Side-chain changes in a minibinder against SlyA

A tyrosine next to a proline marked this site on SlyA, a transcriptional regulator from Paenibacillus. Beside it ran a helix with a row of alanines and a charged end, and a 64-residue minibinder was modelled across both features. The structures here were computed, and every effect on binding came from a calculated assessment of the interface, with nothing measured at the bench.

Target sequence: MTKQAPPRSILDGSAGFLMGATYRKISQLFLQRLKPYDITPEQWLVLYCVHEHNGMIQKDIAAKSSKDKPTTTRILDMLESKGFVTKQPGLSDRRSFVVHATDKGKALIAATEAIERKAVEDATAGINAEEYELLIGLLHRIGDNIDRLNDKE

Starting binder: SAFLRRMKEYAELFLRLYRQSGGKDGEFYLRIFRLAAEAEAPDDDDADDWLEIYRNMVRYIRRQ

Folding the sequences together gives this model.
Amino acid sequence: MTKQAPPRSILDGSAGFLMGATYRKISQLFLQRLKPYDITPEQWLVLYCVHEHNGMIQKDIAAKSSKDKPTTTRILDMLESKGFVTKQPGLSDRRSFVVHATDKGKALIAATEAIERKAVEDATAGINAEEYELLIGLLHRIGDNIDRLNDKE
Amino acid sequence: SAFLRRMKEYAELFLRLYRQSGGKDGEFYLRIFRLAAEAEAPDDDDADDWLEIYRNMVRYIRRQ
Repeated sequence: MTKQAPPRSILDGSAGFLMGATYRKISQLFLQRLKPYDITPEQWLVLYCVHEHNGMIQKDIAAKSSKDKPTTTRILDMLESKGFVTKQPGLSDRRSFVVHATDKGKALIAATEAIERKAVEDATAGINAEEYELLIGLLHRIGDNIDRLNDKE
Repeated sequence: SAFLRRMKEYAELFLRLYRQSGGKDGEFYLRIFRLAAEAEAPDDDDADDWLEIYRNMVRYIRRQ
């Protein structure tokens, strides 16, 4: 006769699941807005890191962008094919290469920084400054805990 | 306005990069300028103020 309400998902209280799900939603918003520029959010992040730290070797780019080496290599190859970066042999270590943003890459970052900023602003609408700073601090603390665990392993 | 100042900064940057490359990628610079202007333009009377800057860029890139 009476029907029970469906059980709640325990994932609704899981920080790990929520962070992953929220990241995918924000990435999708950014992807929509980046679509006319023919660059994905992951490619944009790597290009931004290269632009800010011009002349980095690939492993440093992977570390700065929180990506593994194979993923970083694939993204850098895509960026090179689109004309946004170049690779040059390292002057002090010929077995590695350094990555530079091209003039096209620099122009693309300049034109799209406001899009990234606006996407974050839209995603955080209704979240006041105190709440935002708390969120940022908590995310950093979680990341630092993971870094410490990885350093021990 | 802050918007128009930023558009002038984009135009100056993109034309400088265009010249430094020996005239490469002009259509790319025009496209991303227009996209940025359309995305950032305010919802007020100044919404189309960037068009004169854009036309000047077109004149430079396509006629020089």

In the starting model, the binder's first helix laid Tyr10, Phe14 and Leu17 along the target helix carrying Asp103, Ala107, Ala110 and Ala111. The binder's second helix brought Phe28 against target Phe84 and Lys104, Ile32 between target Tyr37 and the alanines, and Leu35 onto target Pro36 and Tyr37. This was the first working design, meaning the best so far, on which each new design was built and against which it was judged.

1. R31Y, in the second helix, was predicted to impair binding and was dropped. Tyrosine kept the hydrogen bond that arginine had made to the backbone of target Pro36. Elsewhere, binder Ala36 lost its backbone hydrogen bond to target Tyr37, and binder Tyr10 left target Ala111. Those losses may have outweighed new contacts from binder Phe14 and Leu17 to the target's alanines.

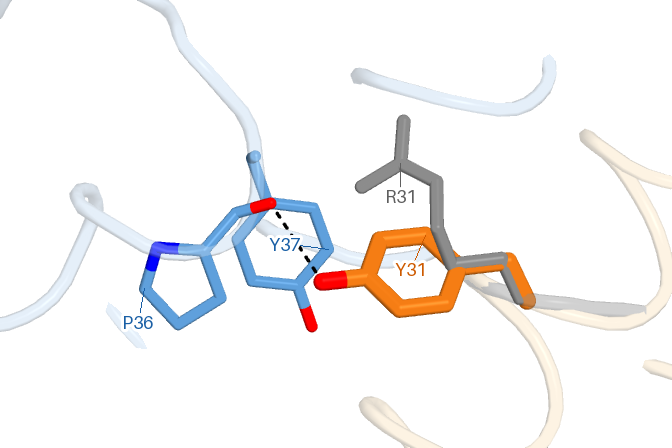
R31Y beside target Pro36 and Tyr37, with the old side chain in gray, the new one in orange and target residues in blue. In every panel, a dashed line is a polar contact in that particular model; only those that persist from model to model count as bonds in the text.

2. With L35Y, a turn further along, the predicted effect was negative, so leucine stayed. Tyrosine still lay against target Pro36 and Tyr37 and added a backbone hydrogen bond to Tyr37, but binder Arg31 lost its bond to Pro36. The larger ring may have disturbed its neighbor.

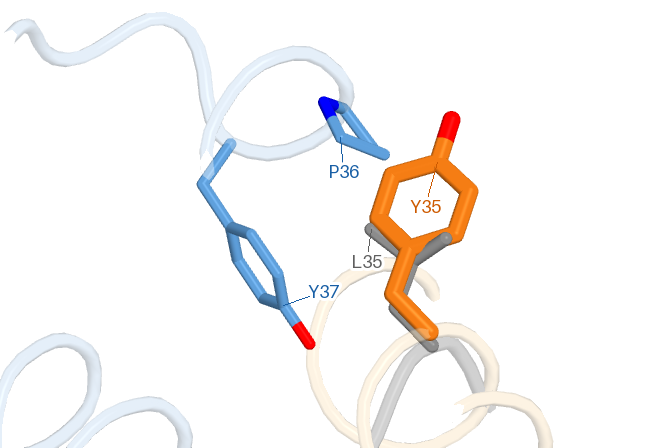
L35Y with target Pro36 and Tyr37.

3. F28Y, early in the second helix, left predicted binding about the same and was not adopted. The ring still met target Phe84 and Lys104, and a hydrogen bond formed to the Lys104 backbone. Such a bond may only repay the cost of taking a hydroxyl out of water.

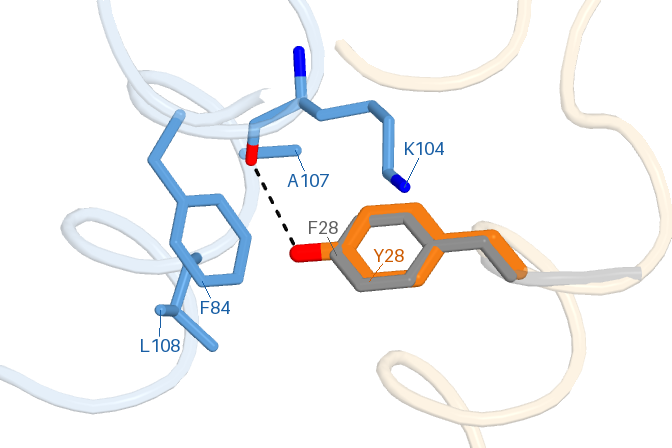
F28Y among target Phe84, Lys104, Ala107 and Leu108.

4. Combining F14L in the first helix with D25H in the following loop gave a design far less likely to bind, by the model. Phe14 had covered target Ala107 and Asp25 had rested against target Lys104, but now the binder could not be placed reliably. Losing either the ring or the negative charge could have been responsible, and neither change was kept.

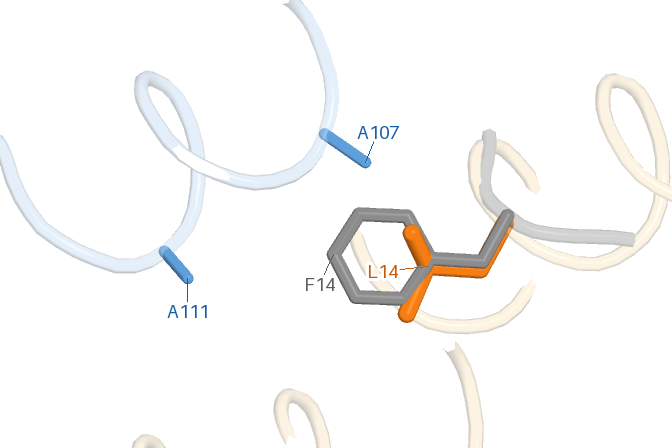
F14L near target Ala107 and Ala111.

5. Q20R, late in the first helix, was predicted to improve binding. Glutamine had made no lasting contact, whereas the longer, positively charged arginine formed a salt bridge with target Asp103. That pairing apparently outweighed the nearby positive charge of target Lys106, and Arg20 entered the working design.

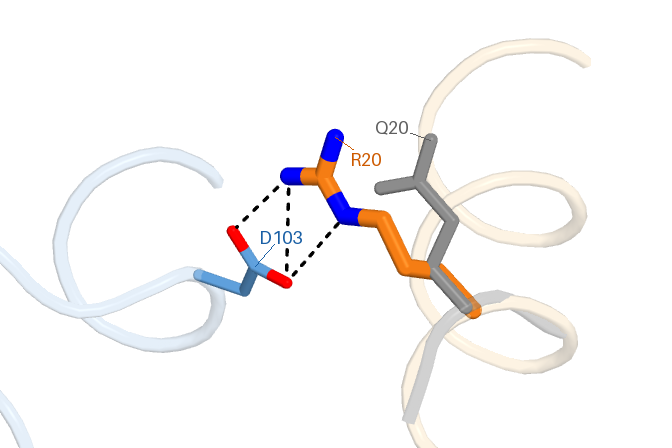
Q20R with target Asp103.

6. The design carrying R31L was predicted to bind worse and was set aside. In the working design, Arg31 only grazed target Pro36 and Tyr37, and leucine made no consistent contact. So small a difference explained little, although tyrosine had also fared worse than arginine here.

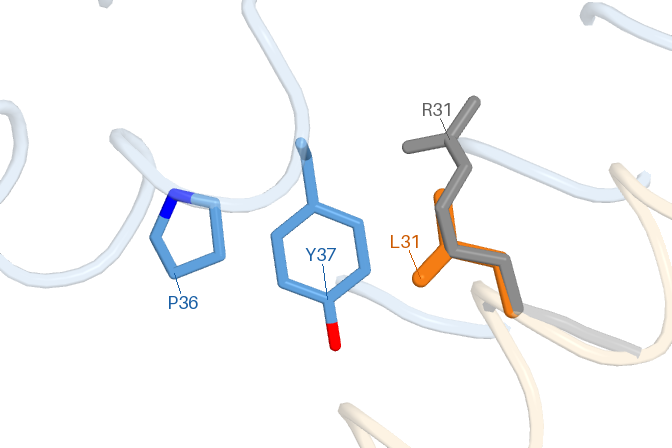
R31L near target Pro36 and Tyr37.

7. F14Y was predicted to diminish binding, and Phe14 remained. Either ring covered target Ala107, but with tyrosine, binder Tyr10 lost its packing against target Ala110 and binder Ile32 lost target Leu108. The hydroxyl probably fitted poorly in this nonpolar patch, and separating binder Arg20 from target Lys106 did not make up for it.

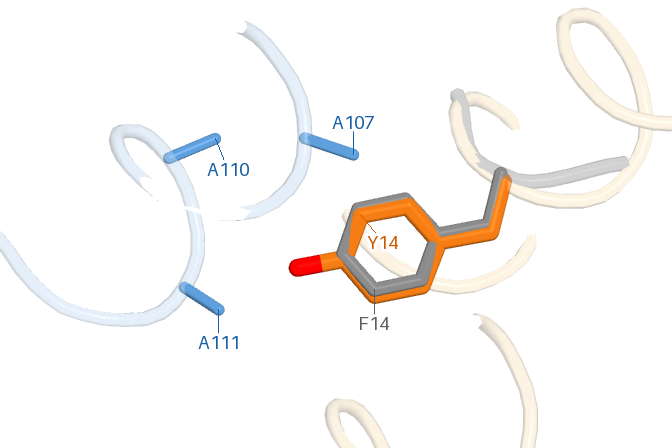
F14Y with target Ala107, Ala110 and Ala111.

8. For R6Y in the first helix together with L35Y, the predicted effect was strongly negative, and both were discarded. Arg6 had sat near the like-charged target Arg117, while Tyr6 made no stable contact. Tyr35 retained leucine's contacts with target Pro36 and Tyr37. L35Y had already been unfavorable alone, but the contacts did not explain the size of this drop.

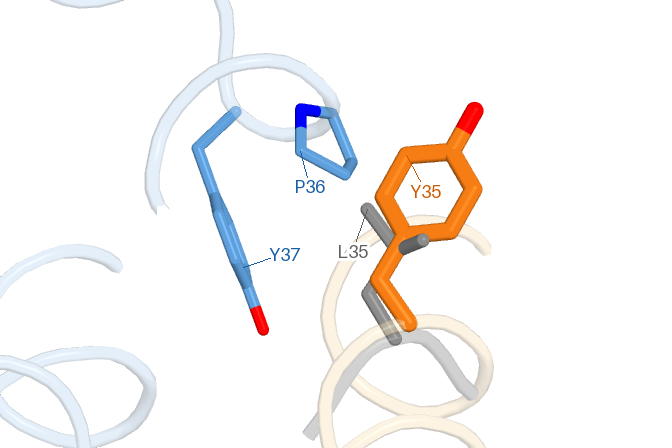
L35Y beside target Pro36 and Tyr37.

9. I32N, in the middle of the second helix, was predicted to impair binding severely. Isoleucine had filled the space among target Tyr37, Ala107, Leu108 and Ala111, of which asparagine reached only Ala111. Binder Phe28 also lost target Leu108. A polar amide seemed ill suited to this hydrophobic hollow, despite a new backbone hydrogen bond from binder Ala39 to target Lys118. Ile32 stayed.

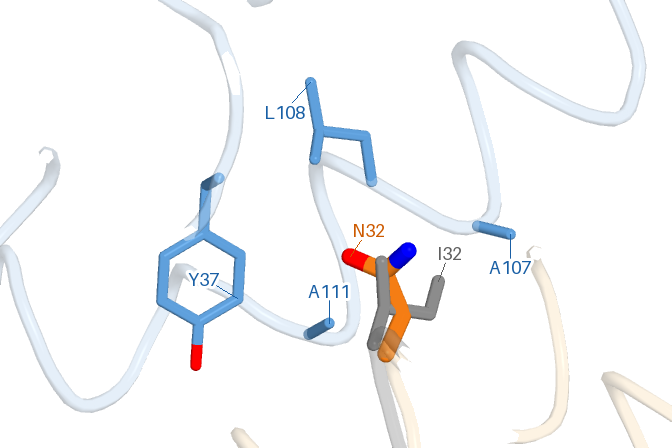
I32N among target Tyr37, Ala107, Leu108 and Ala111.

10. L13I, in the first helix, made the design less likely to bind, by the model, and was not kept. Leucine had just brushed target Ala110, and isoleucine had no regular contact. Beta-branched side chains suit helices less well, which may have mattered more than that faint touch.

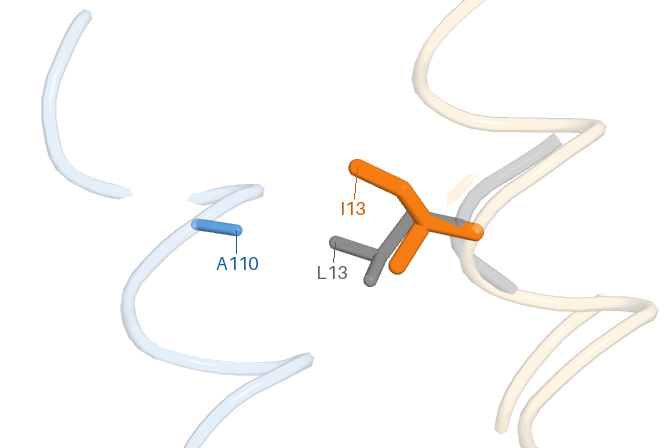
L13I near target Ala110.

11. The loop change D25E had a negative predicted effect, so aspartate was retained. Both acids lay against target Lys104 and formed a salt bridge with it, leaving no explanation in the contacts. The shorter aspartate may have suited the loop's shape better.

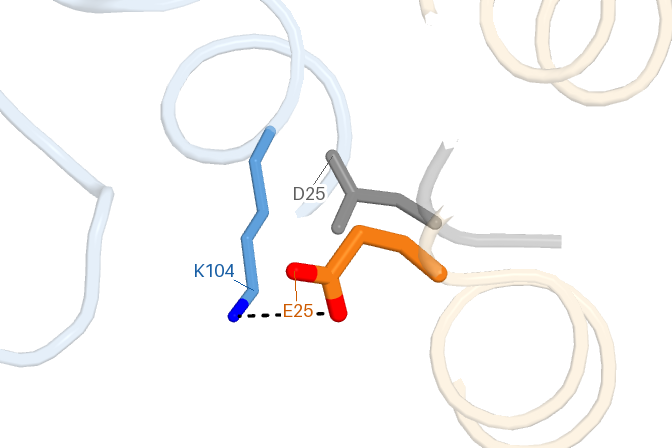
D25E with target Lys104.

12. A design with both Y10W and F28E was predicted to bind far worse and was abandoned. Tyr10 had touched target Ala110 and Ala111 and hydrogen-bonded to the Ala110 backbone, while Phe28 had nestled against target Phe84, Lys104 and Leu108. Afterward, the model found no dependable bound arrangement. A charge in a largely nonpolar site or an oversized ring could each have contributed.

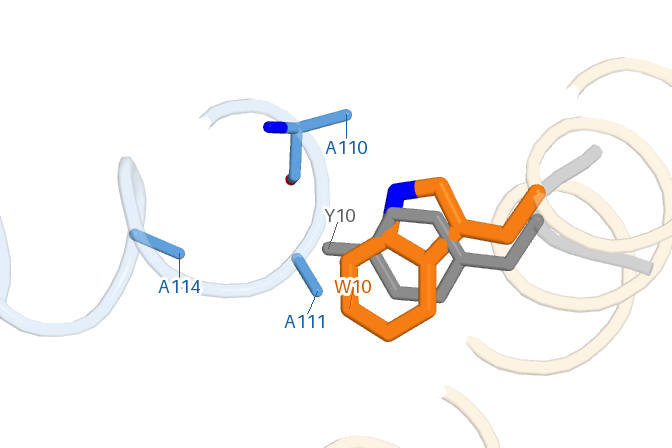
Y10W beside target Ala110, Ala111 and Ala114.

13. F28Y, now on the design containing Arg20, had an essentially neutral predicted effect. Tyrosine kept target Phe84 and Lys104 and hydrogen-bonded to the Lys104 backbone, but lacked phenylalanine's contact with target Leu108. It looked like an even trade, and Phe28 stayed.

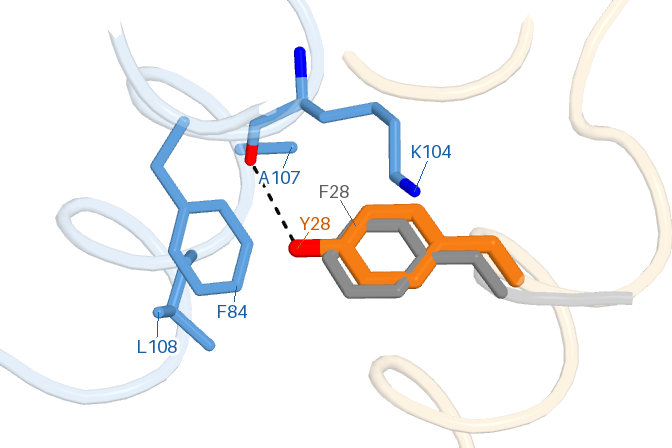
F28Y with target Phe84, Lys104, Ala107 and Leu108.

14. With L17H, in the first helix, the design was predicted to bind about as well as before. Histidine met target Asp103 and Ala107 just as leucine had, and binder Tyr29 picked up target Lys104. The position seemed to tolerate a polar ring, but the change was not carried forward.

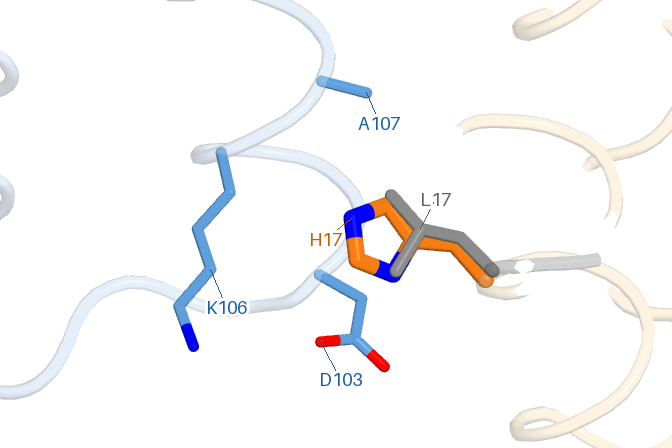
L17H near target Asp103, Lys106 and Ala107.

15. R20I was predicted to diminish binding, leaving Arg20 in place. Isoleucine had no sustained contact with the target, so the salt bridge to Asp103 disappeared along with the close approach to Lys106. As with the glutamine comparison, this suggested that the bridge was worth more than any repulsion cost.

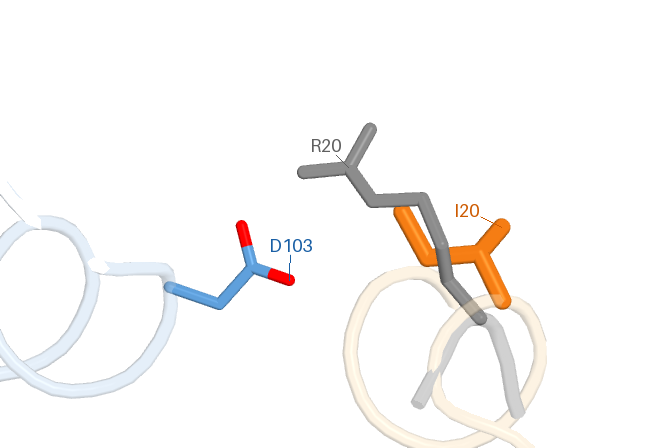
R20I with target Asp103.

16. L17F was predicted to boost binding and joined the working design. Phenylalanine kept the contacts with target Asp103 and Ala107 and also reached target Lys106, which no longer sat close to binder Arg20. The broad ring may have covered the hydrocarbon stem of that lysine, which neither leucine nor histidine had reached.

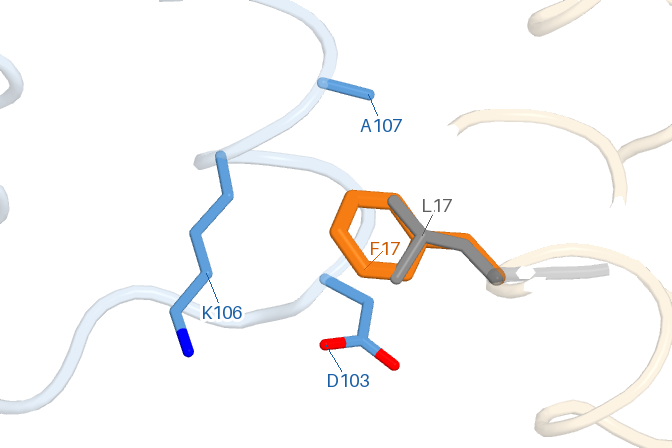
L17F near target Asp103, Lys106 and Ala107.

17. N56D, in the third helix, made no appreciable difference to predicted binding and was left out. Neither the amide nor the acid engaged the target, as would be expected for a position away from the interface.

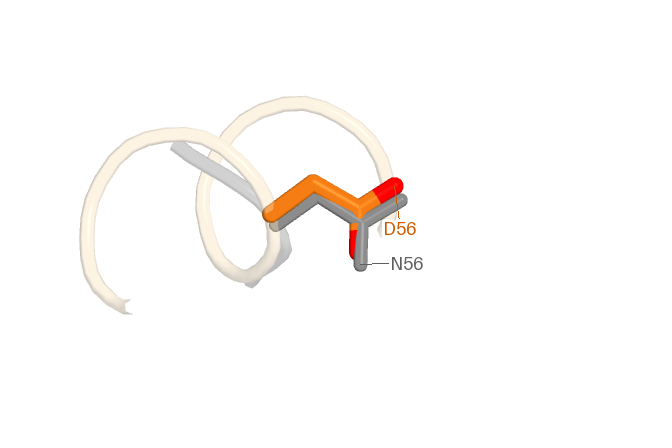
N56D, with no target residue close enough to draw.

18. Together, A36M and A39L in the second helix left the design about as likely to bind, by the model. Met36 touched target Ala111 and Leu39 touched target Ile115, as the alanines had. Binder Tyr29 gained target Lys104, but hydrogen bonds were lost from binder Tyr10 to target Ala110 and from the binder's Leu35 backbone to target Tyr37. The extra bulk found no new partners, and neither change was kept.

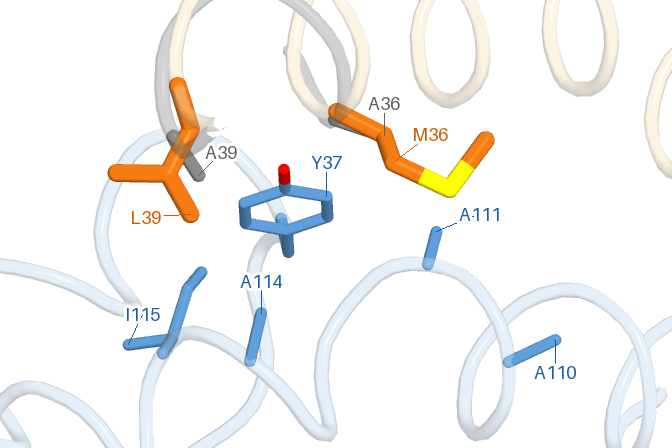
A36M and A39L with target Tyr37, Ala110, Ala111, Ala114 and Ile115.

19. For F3Y with Y10L, both in the first helix, the predicted effect was positive, and both were kept. Position 3 made no persistent contact either way. Leu10 still rested on target Ala110 but could not make tyrosine's hydrogen bond to its backbone, which binder Arg6 now supplied. Binder Ala39 lost target Ile115. The smaller leucine may have made room for Arg6, though neither change was tested alone.

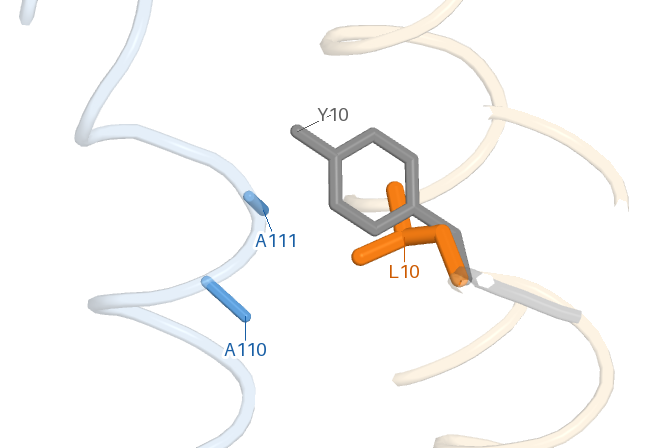
Y10L beside target Ala110 and Ala111.

The best design overall carried F3Y, Y10L, L17F and Q20R. It was predicted to bind far better than the starting binder, and its interface was modelled with confidence.

Final binder: SAYLRRMKELAELFLRFYRRSGGKDGEFYLRIFRLAAEAEAPDDDDADDWLEIYRNMVRYIRRQ

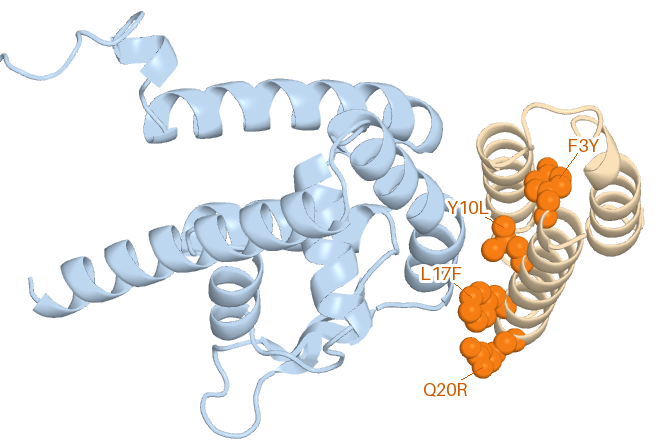
The final complex, with the target in pale blue, the binder in pale orange and side chains that differ from the start as orange spheres.

The predictions favored a nonpolar center on the binder: Ile32 among target Tyr37, Ala107, Leu108 and Ala111, Phe14 over Ala107, and Leu35 against Pro36 and Tyr37. Binder position 28 accepted phenylalanine or tyrosine beside target Phe84 and Lys104, while position 17 did best with phenylalanine spanning target Asp103, Lys106 and Ala107. Around that center, the model preferred complementary charges, with binder Arg20 paired to target Asp103 and binder Asp25 to target Lys104. It also preferred binder Arg31 by the target's Pro36 backbone. Binder Leu10 and Arg6 shared target Ala110, an arrangement seen only alongside F3Y.

The predictions argued against a polar side chain at binder position 32, tyrosine at 14 or 35, and giving up the arginine at 20 or 31. Even the conservative L13I and D25E were unfavorable, and added bulk at 36 and 39 brought no predicted gain.